# Side-chain substitutions in a minibinder for a putative acetyltransferase

The target is a putative acetyltransferase from Pseudomonadota, possibly one domain of the full protein, and the binder has 67 residues. All structures and binding outcomes here are computed, not measured.

Target sequence: MDFILAPASANDAETVAELTKELLEEIMAMTGARHFSADTSALATLCREFLAGEDYAAYLACHAGKEVGFITLSETRALYAGGRFGIIPECYVHPAFRGNGLGAKLLAEAREHARSRGWKRLEVTTPPLPVFDRTLQFYQANGFEVAGGRKLKSAIE

Starting binder: RKAKRVKLTFEIRKENSPKPLYLVFIFPREDYPDGAGFARDLMEKIVKILNEDDGVKDVFARYREID

Structure prediction before any mutation:
Amino acid sequence: MDFILAPASANDAETVAELTKELLEEIMAMTGARHFSADTSALATLCREFLAGEDYAAYLACHAGKEVGFITLSETRALYAGGRFGIIPECYVHPAFRGNGLGAKLLAEAREHARSRGWKRLEVTTPPLPVFDRTLQFYQANGFEVAGGRKLKSAIE
Amino acid sequence: RKAKRVKLTFEIRKENSPKPLYLVFIFPREDYPDGAGFARDLMEKIVKILNEDDGVKDVFARYREID
């Protein structure tokens, strides 16, 4: 099975948005919860804006001319991390293409991106456990370790 | 910005071979101001040519910018 990995440009924003929607719909279907709004047009507008900045990147994986996976990377900073570091907000492989090592290659690309940016650290949060225990196992098999703590959110209105 | 070169890497797995083969292209970034878009089209064509060999099982191609 053949894959091509390359960085996304602003011209890829619709594709990144469509893959993001697929990811969010899978999470909602498996958890039974409606935590996300997934308007593709709004997501593409945000993606175009994010890709224009220097603190955001996306990589696309293609098979036979069709995009089948992606990873996004966001630069942030924290005193506890000793400076600037990276977060992986989205990492997705279309179900038909899982089991071919593509997820590991997306993570390898993220590490190379991190190296080029001088980040000493990458962080990622899984979707809810135990439903997504396989996602946790995937990251652990690829060099991530549980850092502890819980992610909490508060809507600001 | 400021990568000077583009590196395309093709990792090729052949039937009955324990090790992959590598095909690597390196060229000046200035020749591709639109960057990854043109390179992705080129990589798709190269992958298609590689798969004309029945012995090729998998190809993994990647685009990188390097100094």

The binder's third strand pairs with the target's N-terminal strand, with Val59, Ala61 and Tyr63 forming backbone hydrogen bonds to target Asp2, Phe3 and Leu5. On this strand, binder Phe60 rests against target Phe3, Leu5 and Lys105, while Arg62 and Arg64 reach acidic residues on a target helix. The binder's own helix lies alongside, with Met43, Glu44 and Val47 over target Ile4. Each design is compared with the current lead, the best so far, initially this starting binder.

## The target's N-terminal strand

Relative to the start, substituting Asn51 to Arg and Asp58 to Ser gives a better predicted binder. On the binder helix, Arg51 replaces a hydrogen bond to target Asp2 with a salt bridge and side-chain packing. On the strand, Asp58 lay against target Met1, whereas Ser58 only grazes Met1 and Asp2. Adding a positive charge and removing a negative one near Asp2 may both help. This design becomes the current lead.

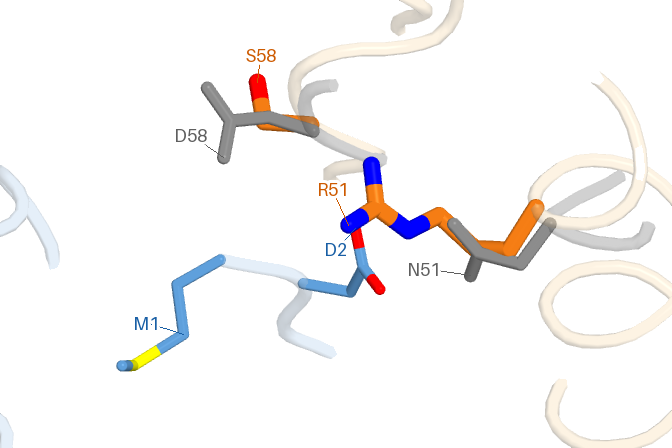
Binder Asn51 to Arg and Asp58 to Ser beside target Met1 and Asp2, with old side chains gray, new ones orange and target residues blue. Each close-up shows one of several predicted models, with close polar atoms joined by dashes; the text goes by what most predictions agree on, which may be fewer bonds.

If Ser58 to Pro, Phe60 to Leu and Ala61 to Trp are introduced, predicted binding is greatly impaired. The complex cannot be modelled reliably, so the new contacts are unknown. All three lie on the pairing strand, where proline removes a backbone NH and tryptophan may be too large for the space Ala61 occupies against target Ile4.

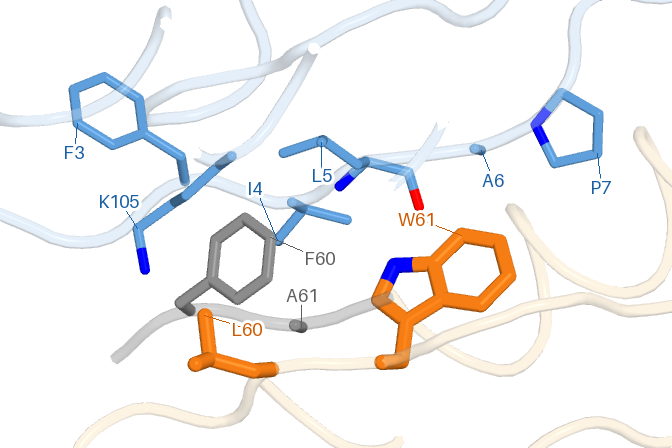
Binder Phe60 to Leu and Ala61 to Trp, with target Phe3 through Pro7 and Lys105.

With Met43 to Tyr, Arg51 to Gly and Ala61 to Leu, the binder is predicted to underperform the current lead by a wide margin. No dependable binding arrangement emerges. Met43 and Ala61 both touch target Ile4, so bulkier replacements may crowd it. Glycine also gives up the salt bridge to target Asp2 and tends to destabilize helices.

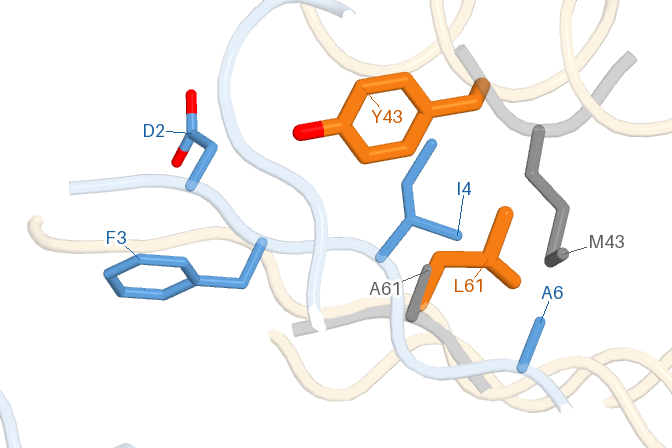
Binder Met43 to Tyr and Ala61 to Leu, with target Asp2, Phe3, Ile4 and Ala6.

For Val47 to Ile with Phe60 to Leu, the prediction is enhanced binding. Ile47 still meets target Asp2 and Ile4, and Leu60 still meets target Phe3, Leu5 and Lys105, although a salt bridge from binder Glu11 to Lys105 disappears. The contacts do not explain the gain, but a closer hydrophobic fit is plausible. Leu60 is evidently tolerated, which points to Pro58 or Trp61 as the earlier difficulty. Both substitutions are carried forward.

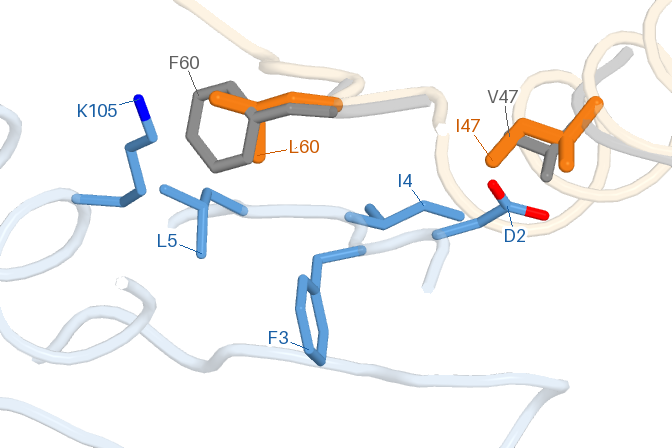
Binder Val47 to Ile and Phe60 to Leu, with target Asp2 through Leu5 and Lys105.

## The surface around target Ala6 and Pro7

Compared with the current lead, Asp34 to Glu, Arg40 to Lys and Ser58 to Ala yield a roughly equivalent predicted binder. Loop position 34 remains at the fringe of target Asn11, as does position 58 at Met1 and Asp2. In the lead, Arg40 touches target Ala6 and forms salt bridges with Asp12 and Glu67. Lys40 keeps only the Glu67 bridge, while binder Glu11 regains target Lys105. A positive charge at 40 may suffice, and the lead is unchanged.

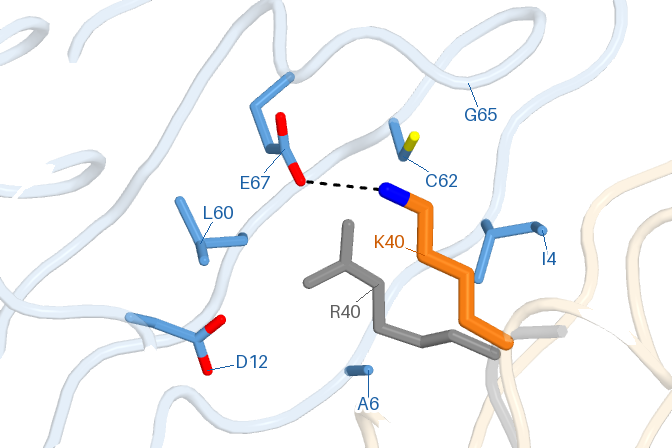
Binder Arg40 to Lys, with target residues including Ala6, Asp12 and Glu67.

When Glu44 to Arg, Val59 to Met and Tyr63 to Lys are combined, a large impairment is expected. The model finds no convincing placement for the binder. Glu44 had touched target Ile4 and hydrogen bonded to the Gly65 backbone, Val59 had lain against Asp2, and Tyr63 had covered Ala6 and Pro7. Valine and tyrosine both favor strands, so replacing them may weaken the pairing as well as the packing.

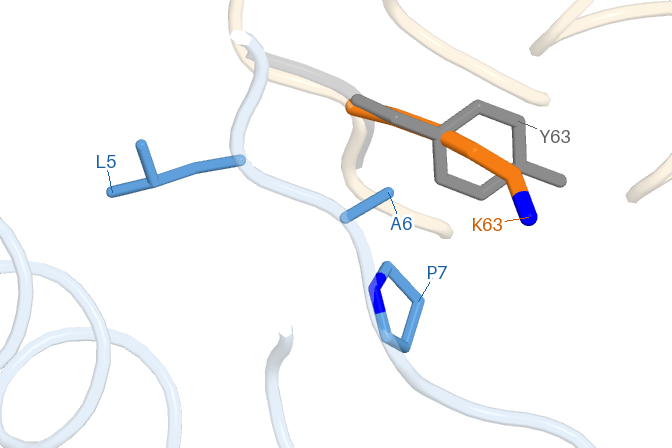
Binder Tyr63 to Lys, with target Leu5, Ala6 and Pro7.

A binder carrying Ser17 to Leu and Ala36 to Tyr is predicted to perform like the current lead. Loop position 17 has no lasting target contact either way. On the helix, Tyr36 touches target Ala6 where alanine touched Pro7. Binder Arg40 loses Ala6 and Asp12 but gains a hydrogen bond to the target Gly65 backbone, and binder Glu11 and Arg64 gain salt bridges to target Lys105 and Glu109, respectively. These changes appear to balance, and neither substitution is kept.

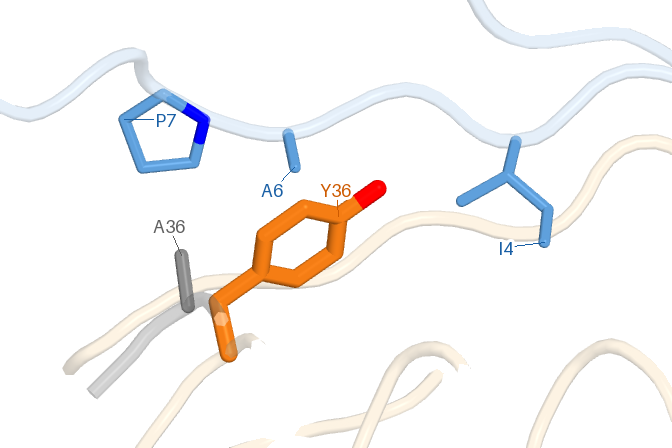
Binder Ala36 to Tyr, with target Ile4, Ala6 and Pro7.

## Both faces of the paired strands

The combination of Ala36 to Lys, Glu44 to Lys and Leu60 to Gln sharply reduces predicted binding. Lys36 adds a salt bridge to target Asp12, a hydrogen bond to the Pro7 backbone and contact with Ala8, while binder Glu11 regains target Lys105. However, Lys44 only skims target Ile4 and Gly65, and binder Arg40 leaves Ala6. Gln60 hydrogen bonds to the target Met1 and Phe3 backbone but no longer reaches Leu5 or Lys105. The new polar contacts apparently cannot offset the lost packing.

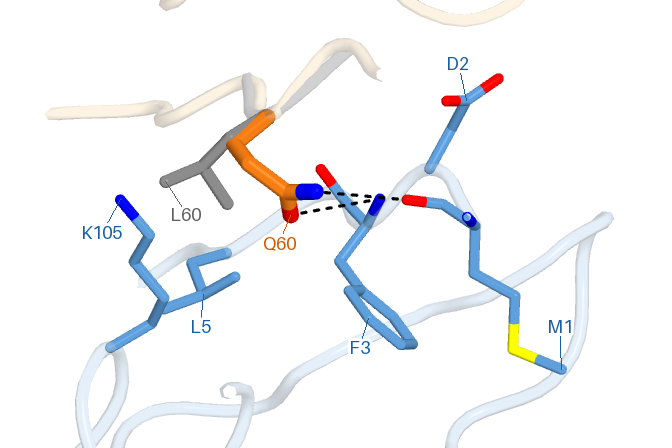
Binder Leu60 to Gln, with target Met1, Asp2, Phe3, Leu5 and Lys105.

Against the current lead, Glu44 to Phe, Arg51 to Lys and Val59 to Asn make a much poorer predicted binder. Lys51 preserves the salt bridge to target Asp2, and Asn59 keeps the backbone pairing while adding a hydrogen bond to Asp2. Phe44 touches target Ala64 but abandons Ile4 and Gly65, and binder Arg40 loses target Glu67. Those losses are plausible causes, as is asparagine's weak preference for strands.

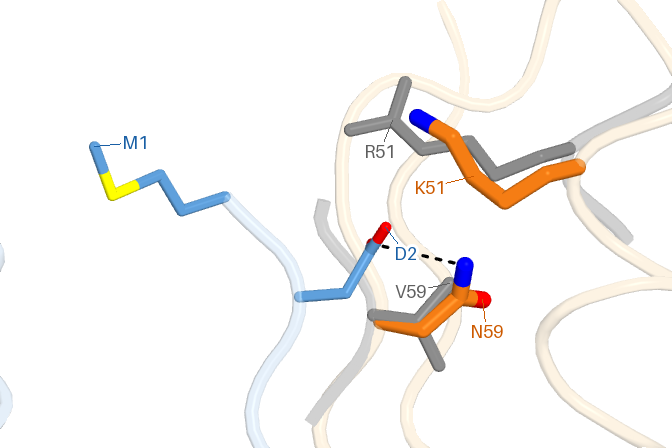
Binder Arg51 to Lys and Val59 to Asn, with target Met1 and Asp2.

If Arg40 to Tyr, Ile47 to Glu and Tyr63 to Gly are introduced, computed binding deteriorates severely. The resulting complex is too uncertain to interpret. Tyr40 cannot make arginine's salt bridges, Glu47 would place a negative charge beside target Asp2 and hydrophobic Ile4, and Gly63 has no side chain to cover target Ala6 and Pro7. Any of these could contribute.

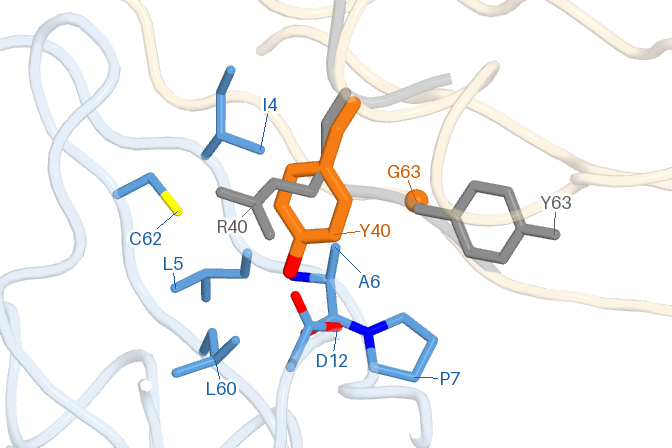
Binder Arg40 to Tyr and Tyr63 to Gly, laid onto the earlier design's pose, with target residues including Ala6, Pro7 and Asp12.

With Asp34 to Ser, Ile47 to Leu and Leu60 to Lys, the binder falls far short of the current lead in the prediction. Its position on the target is unresolved. Asp34 was peripheral, and Leu47 remains hydrophobic, though differently shaped. Lys60 is the likeliest cause, since it would put a positive charge against target Phe3 and Leu5 and close to Lys105.

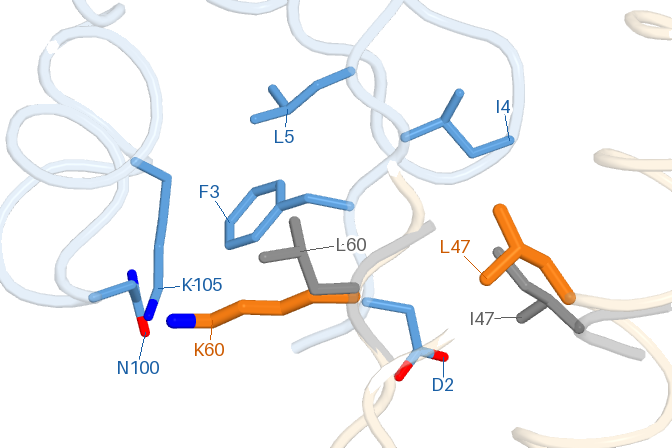
Binder Ile47 to Leu and Leu60 to Lys, laid onto the earlier design's pose, with target residues including Phe3, Ile4, Leu5 and Lys105.

For Ala36 to Ser with Val59 to Ala, the prediction is greatly reduced binding. Ser36 loses target Pro7. Ala59 gives up valine's contacts with target Asp2 and pairs with the Met1 and Phe3 backbone. The binder shifts, and its Glu44 loses the hydrogen bond to target Gly65. Valine's branched side chain may help hold the strand in place, although the serine could share responsibility.

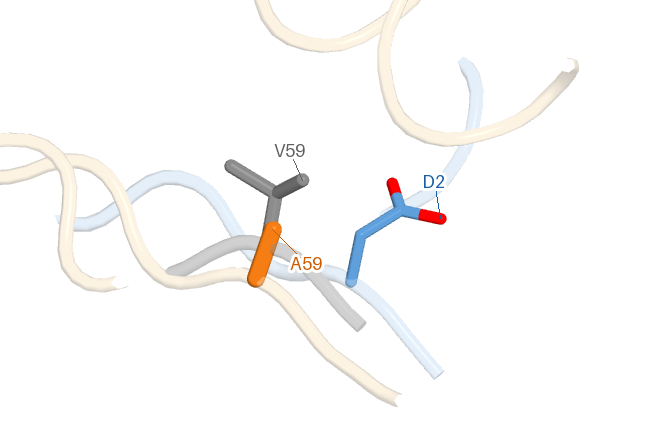
Binder Val59 to Ala, with target Asp2.

## The helix beside target Ile4 and Gly65

Relative to the current lead, Glu44 to Ile and Ile47 to Val give a poorer predicted binder. Both new residues still touch target Ile4, and Val47 still touches Asp2, but Ile44 cannot make glutamate's hydrogen bond to the Gly65 backbone. That loss may explain the decline, as may the return to a smaller residue at 47.

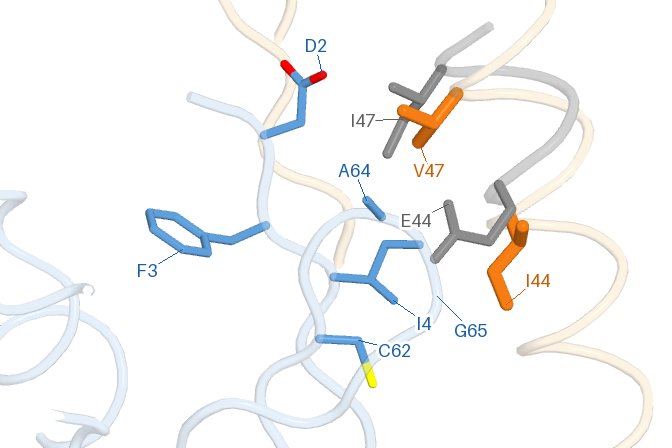
Binder Glu44 to Ile and Ile47 to Val, with target residues including Asp2, Ile4 and Gly65.

Introducing Glu44 to Asp and Arg51 to Met is expected to impair binding. Aspartate keeps the charge but is one carbon shorter and scarcely reaches target Ile4 or Gly65, suggesting that length matters at 44. Neutral Met51 gives up the salt bridge to target Asp2. Binder Val59 also loses its hydrogen bond to Asp2 and Arg40 leaves target Ala6, while binder Lys57 gains backbone pairing with target Met1.

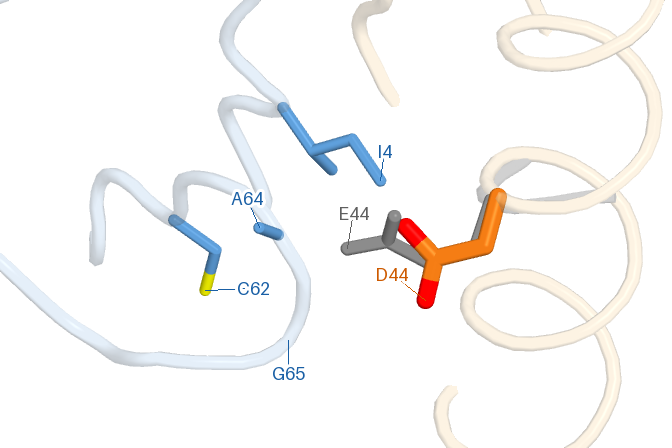
Binder Glu44 to Asp, with target Ile4, Cys62, Ala64 and Gly65.

## The helix near target Asp12 and Glu67

A binder with Lys19 to Glu, Leu21 to Ala and Gly37 to Arg is predicted to outperform the current lead. Positions 19, in a loop, and 21, on the second strand, stay clear of the target. Gly37 also had no steady contact, but Arg37 forms a salt bridge with target Asp12, lies against Asn11 and hydrogen bonds to its backbone. Arginine also suits a helix better than glycine, making it the probable source of the gain, though it is not tested alone. All three substitutions are carried forward.

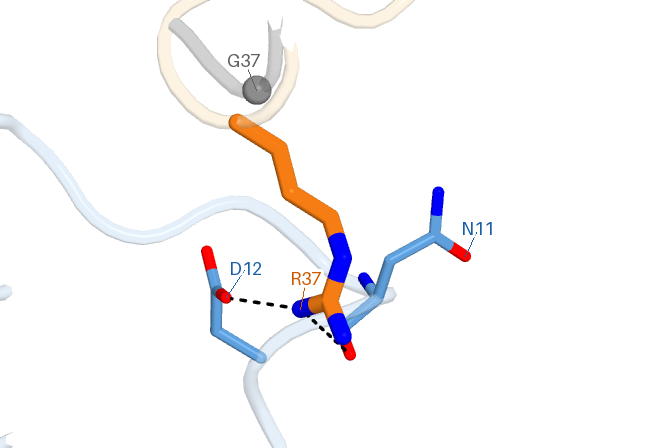
Binder Gly37 to Arg, with target Asn11 and Asp12.

Together, Ala36 to Tyr, Phe38 to Ala and Glu52 to Lys enhance predicted binding. Helix positions 38 and 52 remain outside the interface. In place of alanine's contact with target Pro7, Tyr36 settles against target Ile4, Ala6 and Leu60 and hydrogen bonds to Glu67. Binder Arg37 trades target Asn11 for Thr15 and Glu67, Arg40 leaves target Ala6, and Arg64 gains a salt bridge to target Glu109. Because the earlier Tyr36 design showed no gain, any benefit of this ring probably depends on its surroundings, perhaps Arg37 or Ala38. This design becomes the current lead.

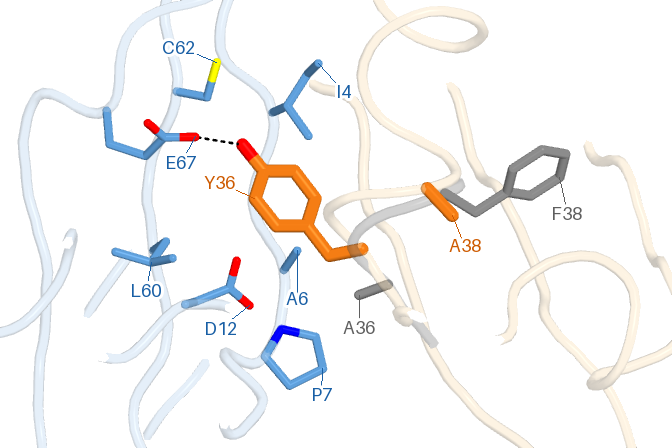
Binder Ala36 to Tyr and Phe38 to Ala, with target residues including Ile4, Ala6, Leu60 and Glu67.

Compared with that lead, Arg40 to Asp and Arg51 to Gln make a far poorer predicted binder. No trustworthy model of the complex results. Arg40 had touched target Cys62 and paired with Glu67, which aspartate would be expected to repel. Neutral Gln51 cannot retain the salt bridge to target Asp2.

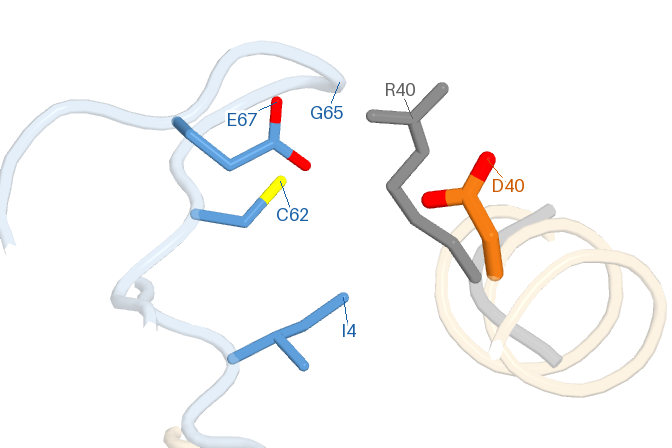
Binder Arg40 to Asp, laid onto the earlier design's pose, with target Ile4, Cys62, Gly65 and Glu67.

## The complete interface

The best design overall is the one that introduced Tyr36, Ala38 and Lys52. It also carries Glu19, Ala21, Arg37, Ile47, Arg51, Ser58 and Leu60. Its interface is modelled with confidence, and it is predicted to bind far better than the start.

Final binder: RKAKRVKLTFEIRKENSPEPAYLVFIFPREDYPDGYRAARDLMEKIIKILRKDDGVKSVLARYREID

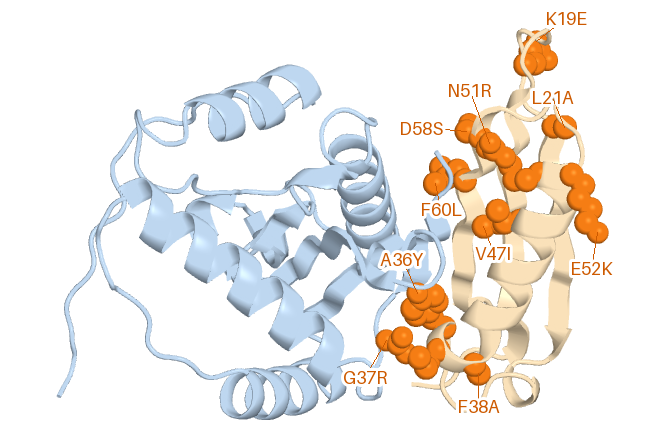
The final complex, with the target pale blue, the binder pale orange and side chains that differ from the start as orange spheres.

## What the predictions favor

Every design changes several residues, so preferences at single positions are inferences. The predictions favor an intact binder strand paired with target Asp2 through Leu5, with branched Val59, small Ala61 and aromatic Tyr63 over target Ala6 and Pro7. Binder position 60 suits a hydrophobic residue, such as leucine, against target Phe3 and Leu5.

On the binder helix, they favor Met43 and Ile47 around target Ile4, and Glu44 for its reach to the Gly65 backbone. Tyr36 can extend this packing in the right surroundings. Positive side chains match the target's surrounding acids: Arg51 at Asp2, Arg37 at Asp12 and Glu67, Arg40 at Glu67, Arg62 at Glu109, and Arg64 at Glu109 and Glu112.

The predictions argue against proline or glycine in the pairing strand, bulk at 61, polar or charged residues at 60, replacing Val59 or Glu44, and removing the positive charge at 40 or 51. They also discourage trading hydrophobic packing for extra polar contacts.